A binder for this site on the Shewanella ThiS protein has to cover exposed, largely apolar side chains on strands and loops, while compensating the polar backbone groups that it shields from water.

Target sequence: MTQNKPEHTASETLINIMLNDEHISVSSDSNISGLLQQQGIAANSVALVRNGTVLPKSRWKETLCRTGDQFEVFALVAGG

Starting design, a 73-residue minibinder: QLRPQIRKLLRLLRARRNESPENARAYDEFRREFAAAKAAGSEARIATVYRRLLKFVLRMQGHYFRFNGDDEQ

Co-folded model of the target and the binder:
């Protein structure tokens, strides 16, 4: 049963970002690791570019998505 | 598809073309290599261009990534 909390704080706030040229809604509390997990992207296999700048994996858990962010994901696998 | 990703990487490199002579030269060289790989219809060469270009783009921003299966053949 929903407790009817008064908007249960930040996790219910959605923001709009771009991932690989697609608009995606995520919680304003989403960090980069959470974004990749939501999208089913294997974090160990990609490089991430945020707003034209590489964002290293060590920064993903500590970096929140912001409204209007543009992300591009590039696979690190060079072939089979 | 690797071709659209190569185009995105070339745009990222192009945006920083004037930051160093190395970036300018690399941009011109990767453009030529991509065109040649496409003209040859060689998916293996296209994949090679992708891997080398991505490594360059990551390094030009001070980041090092180890590719899966990349063991200095």

All structures and binding effects described here were computed, and none was measured. Each variant was made from the running best, which changed only where stated. Residues belong to the binder unless assigned to the target.

The first variant combined L12M and L58V. L12, in helix 1, rested on target V49 and F74, and L58, in helix 3, on target A47 and V54. Predicted affinity was lower than that of the starting design. No reliable pose emerged; poorer apolar fit was plausible, but neither mutation could be singled out.

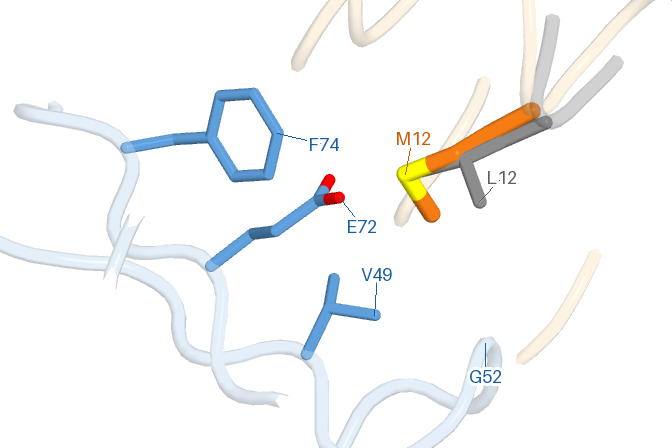
L12M is shown with the old side chain gray, the new one orange, and target V49, G52, E72 and F74 blue. The close-ups each come from a single predicted structure, whose polar contacts are dashed; only those that persist from model to model count as bonds in the text.

R66V replaced a loop arginine that only grazed target L76. This variant was predicted to bind about as tightly as the running best. The valine found no lasting partner, and although R16 gained a hydrogen bond to target T53, position 66 appeared peripheral.

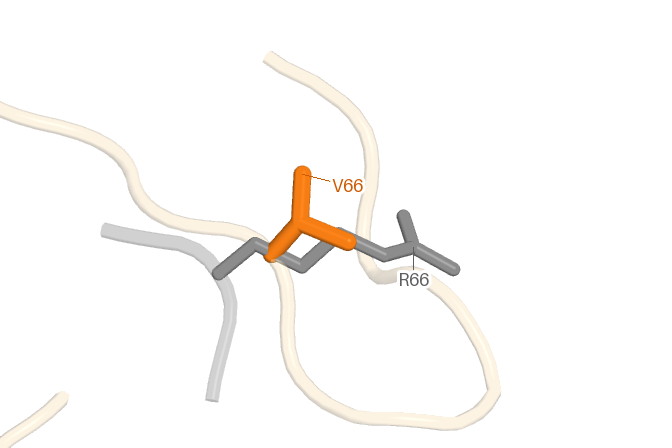
R66V is shown, with no target residue close enough to draw.

Q5L and R16Q were paired in helix 1, where Q5 lay against target F74 and R16 hydrogen-bonded to the backbone of target G52. Compared with the running best, the binder showed a predicted loss of affinity. L5 retained the packing, but Q16 lost the bond and the pose shifted, separating L12 from target F74 and Q61 from target G52 and T53. The long arginine may have helped to orient the helix.

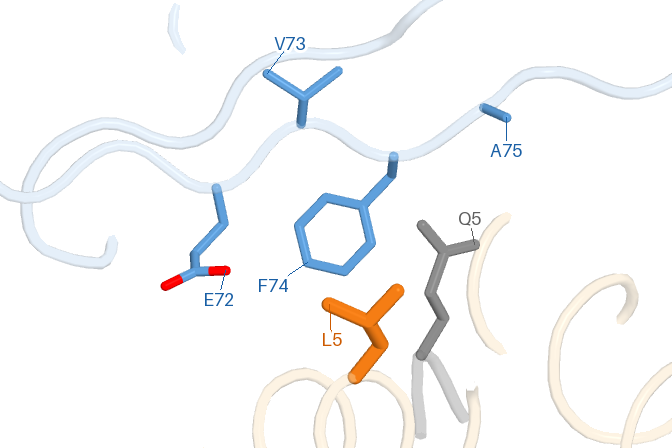
Q5L is shown with target E72, V73, F74 and A75.

N68P altered a loop residue with no persistent target contact. The mutation was predicted to favor complex formation and entered the running best. Proline settled against target L76 and V77, and R51 reached target G79. The ring probably supplied apolar surface while restricting the loop backbone.

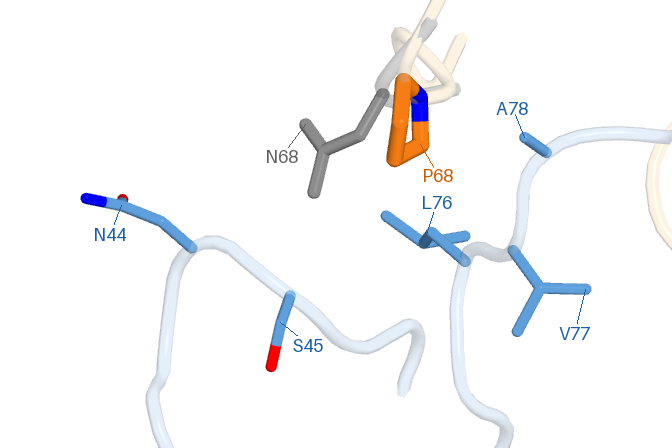
N68P is shown with target N44, S45, L76, V77 and A78.

P68I exchanged that proline, lying on target L76 and V77, for a branched side chain. Computed affinity fell below that of the running best. Isoleucine touched only target V77, and R51 left target G79, suggesting that hydrophobicity could not substitute for the ring's geometry.

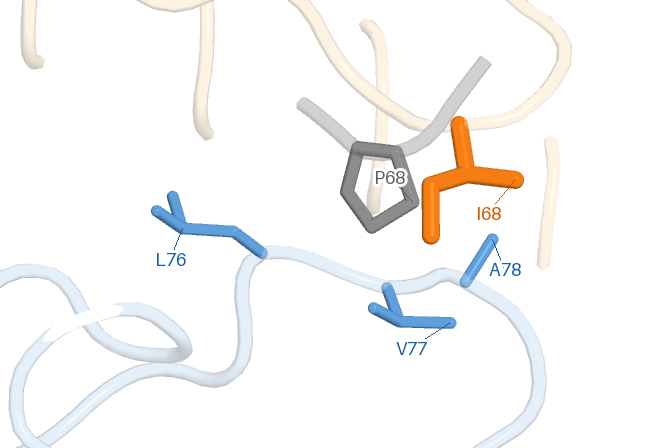
P68I is shown with target L76, V77 and A78.

L54R replaced a helix 3 leucine that contacted target F74. The variant was predicted to bind far less tightly than the running best and could not be placed with confidence. Burying a charge against an apolar patch was the likely cost.

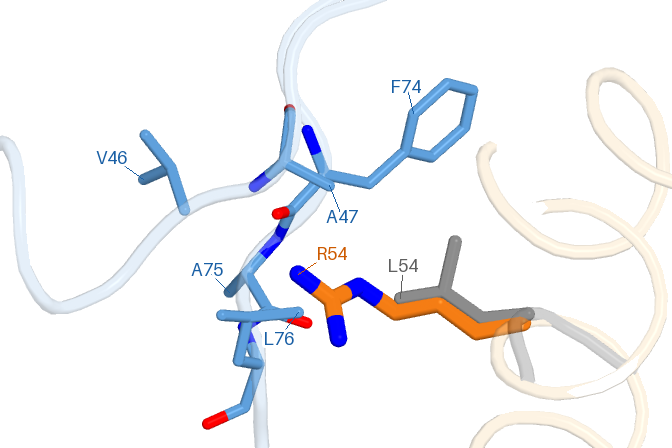
L54R is overlaid on the earlier design's pose, with target V46, A47, F74, A75 and L76.

R51H changed a helix 3 arginine lying along target A78 and G79. The binder showed essentially no change in predicted affinity. Histidine kept that packing and hydrogen-bonded to the backbone of target V77 and G79, bonds that perhaps only repaid the cost of displacing water.

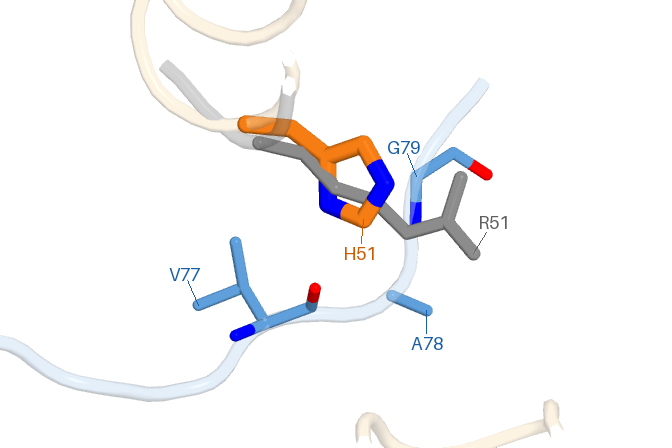
R51H is shown with target V77, A78 and G79.

Q5M replaced a glutamine that now hydrogen-bonded to the backbone of target V73 besides touching target F74. Modelled complex formation was about as favorable as before. Methionine kept only the packing, so the bond seemed dispensable.

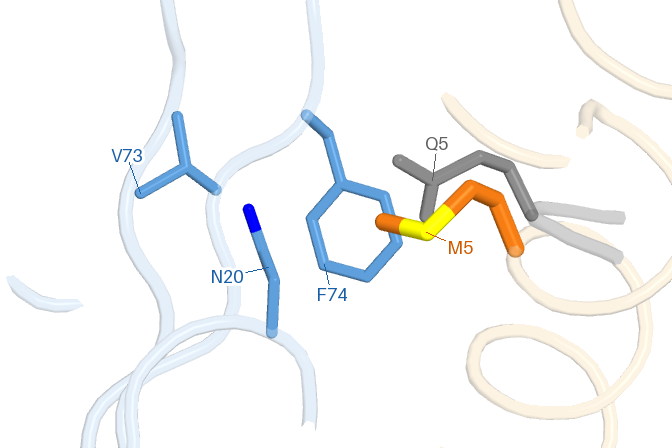
Q5M is shown with target N20, V73 and F74.

A47K and T48R changed helix 3 residues that had no stable contact with the target. Predicted affinity was higher than that of the running best, and both were carried forward. K47 lay against target V77 and hydrogen-bonded to the backbone of target A78, while R51 gained packing on target V77; R48 remained unengaged. Lysine's long aliphatic stem and terminal amine plausibly suited this stretch, although neither mutation was tested alone.

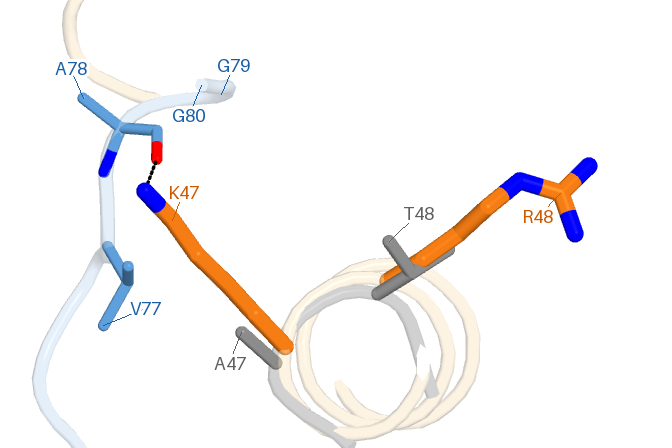
A47K and T48R are shown with target V77, A78, G79 and G80.

L58N was combined with F67Y; L58 had covered target A47 and V54, and loop residue F67 had touched target L76. The variant was predicted to bind far less tightly than the running best and gave no dependable pose. A polar amide on apolar surface was a plausible cause, but the tyrosine could also have contributed.

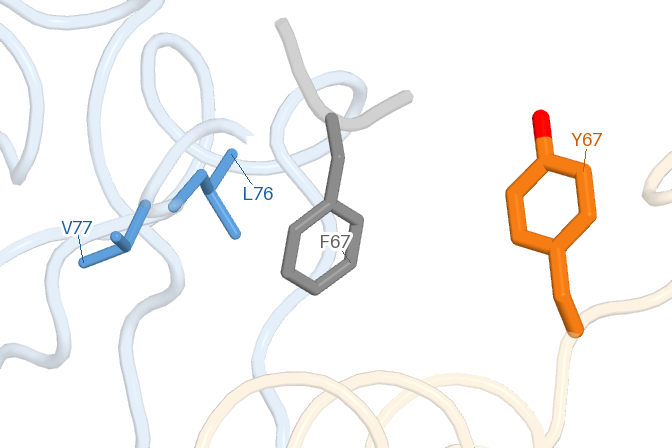
F67Y is overlaid on the earlier design's pose, with target L76 and V77.

Q61L replaced a helix 3 glutamine that hydrogen-bonded to the backbone of target G52 and V54 and lay against target T53 and V54. The binder showed a large loss of predicted affinity. Leucine moved onto target V49 and G52, which L12 no longer touched; H63 left target P56, though Q5 gained a bond to the backbone of target A75. Apolar packing apparently could not replace an amide that satisfied the target's backbone.

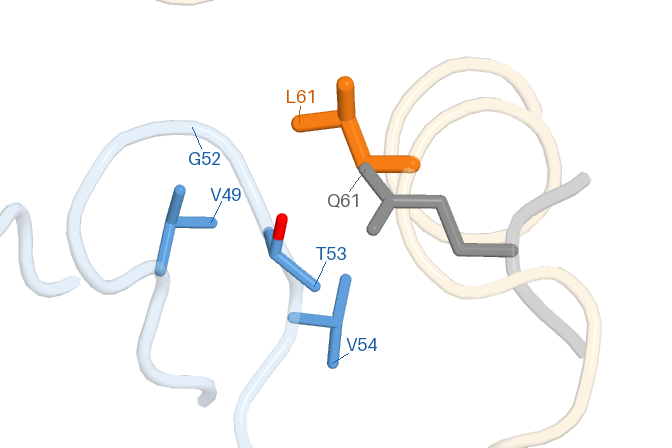
Q61L is shown with target V49, G52, T53 and V54.

L12K put lysine where leucine met target V49, G52 and F74. The mutation was predicted to strongly disfavor complex formation. The binding geometry was uncertain, but this apolar patch presumably offered little compensation for desolvating a charge.

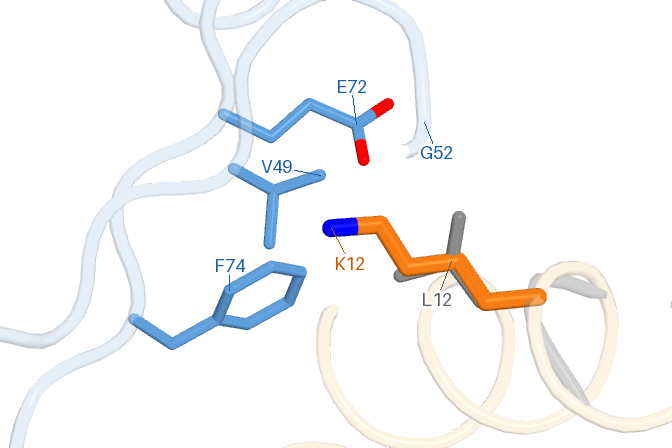
L12K is overlaid on the earlier design's pose, with target V49, G52, E72 and F74.

F65Y added a hydroxyl to a loop phenylalanine contacting target A47, V54 and L76. Computed affinity rose, and the variant became the running best. Tyrosine stayed on target A47 and L76 but left target V54 and formed no new hydrogen bond to the target, so the contacts did not explain the gain.

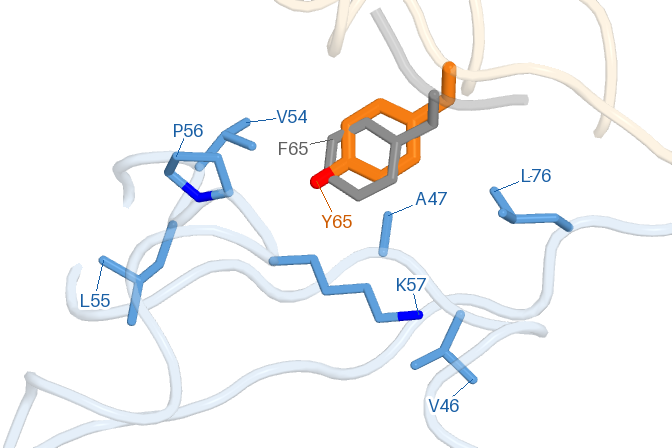
F65Y is shown with target V46, A47, V54, L55, P56, K57 and L76.

Q5L, now alone, replaced the glutamine bonded to the backbone of target V73 and resting on target F74. The variant was predicted to bind about as tightly as the running best. Leucine preserved the packing, while R11 lost a salt bridge to target E72. This pointed to R16Q as the likelier liability in the earlier pair, although the background differed.

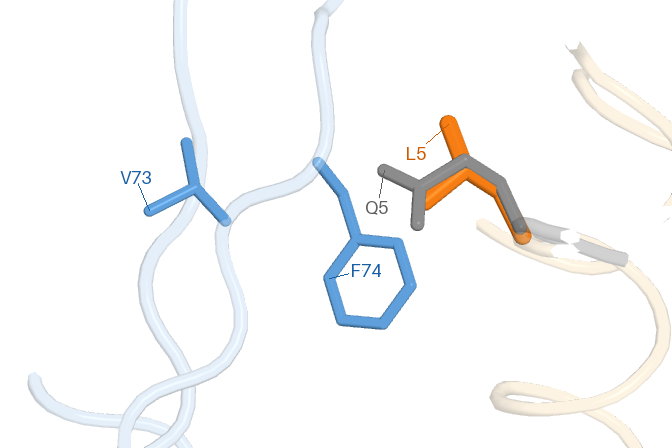
Q5L is shown with target V73 and F74.

L58W enlarged the side chain over target A47 and V54. Compared with the running best, the binder lost predicted affinity. Tryptophan additionally reached target L48 and V49, Y50 gained packing on target A75, the Q5 hydrogen bond moved from target V73 to A75, and P68 left target A78. The bulky ring may have displaced other parts of the interface.

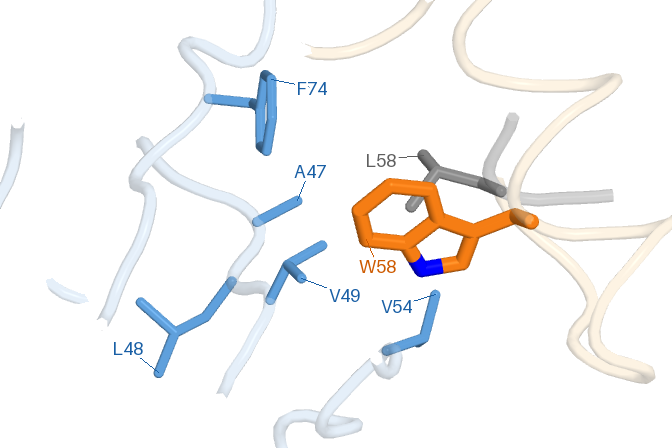
L58W is shown with target A47, L48, V49, V54 and F74.

D71E lengthened an acidic loop residue with no sustained target contact. The mutation left predicted complex formation essentially unaffected. Glutamate likewise found no partner, consistent with a position outside the interface.

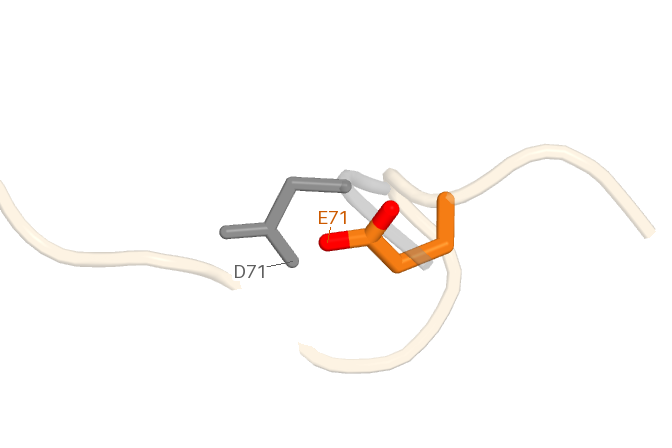
D71E is shown, with no target residue near enough to draw.

P68V replaced the proline, which by then lay on target L76 and A78. Modelled affinity was lower than that of the running best. Valine merely brushed target L76 and V77, K47 lost its hold on target V77 and A78, and R51 lost a bond to the backbone of target V77. As with isoleucine, the result suggested that proline organized the neighboring contacts.

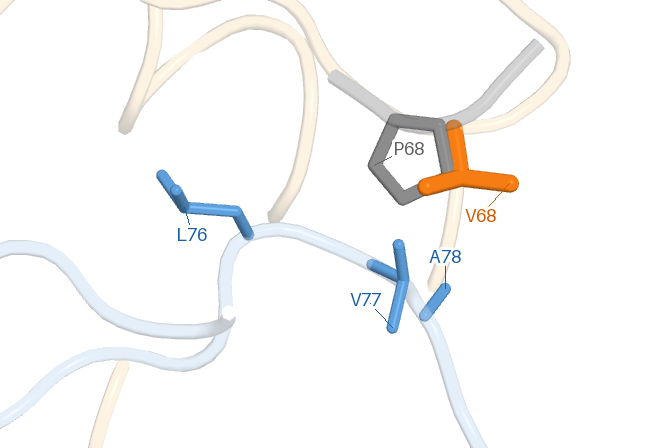
P68V is shown with target L76, V77 and A78.

L9Y introduced an aromatic ring where a helix 1 leucine touched target F74. The variant was predicted to bind far less tightly than the running best. No trustworthy pose was obtained, possibly because tyrosine was too large for the space.

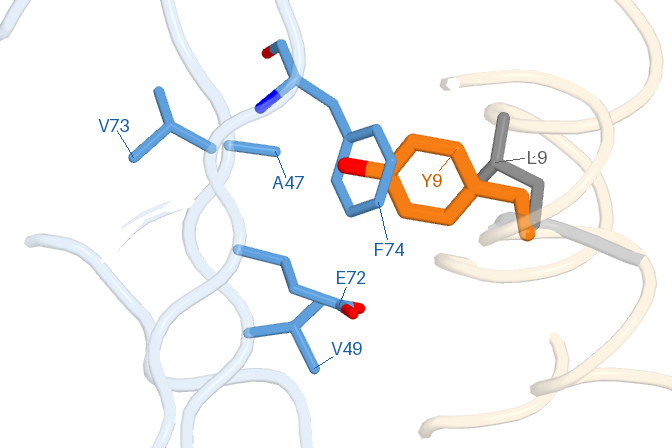
L9Y is overlaid on the earlier design's pose, with target A47, V49, E72, V73 and F74.

L9V shortened the same side chain beside target F74. The binder showed no appreciable change in predicted affinity. Valine maintained the contact, implying that a smaller aliphatic residue sufficed.

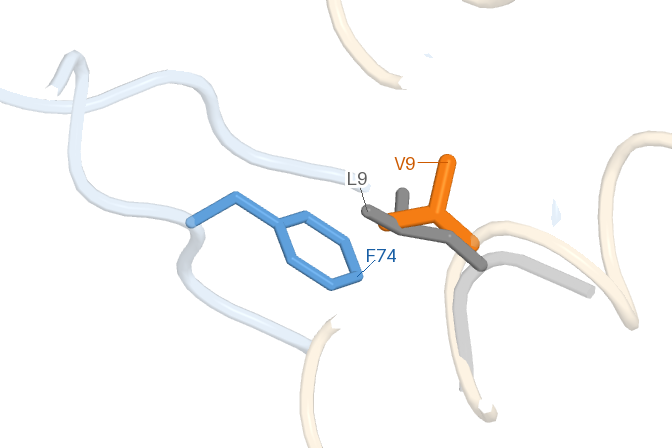
L9V is shown with target F74.

The best design of the series carried A47K, T48R, F65Y and N68P, and ranked far above the start in predicted binding.

Final sequence: QLRPQIRKLLRLLRARRNESPENARAYDEFRREFAAAKAAGSEARIKRVYRRLLKFVLRMQGHYYRFPGDDEQ

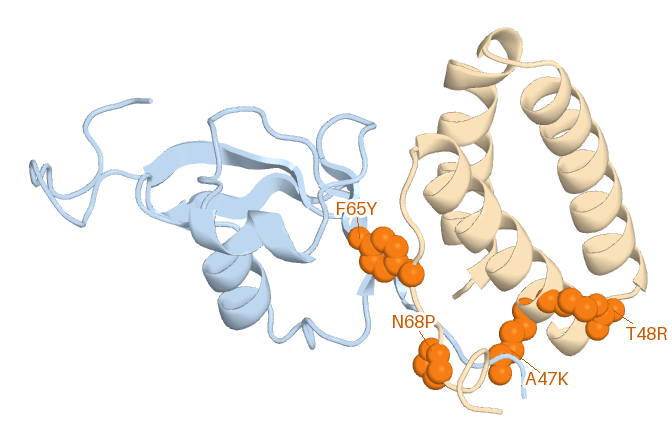
The final complex is shown with the target pale blue, the binder pale orange, and side chains that differ from the start as orange spheres.

The predictions favored aliphatic side chains at binder positions 9, 12, 54 and 58 over target A47, V49, V54 and F74. Leucine served throughout, and valine was tolerated at 9. Beside this patch, they favored Q61 and probably R16 as hydrogen-bonding partners for the target backbone around G52. Along the target loop from L76 to G79, they preferred Y65 and P68, with F67 retained, K47 (tested only with R48), and arginine or histidine at 51. Positions 5, 66 and 71 tolerated the single mutations tried. The changes to avoid, by these predictions, were positive charge at 12 or 54, large aromatics at 9 or 58, loss of the amide at 61, and branched aliphatic residues in place of proline at 68.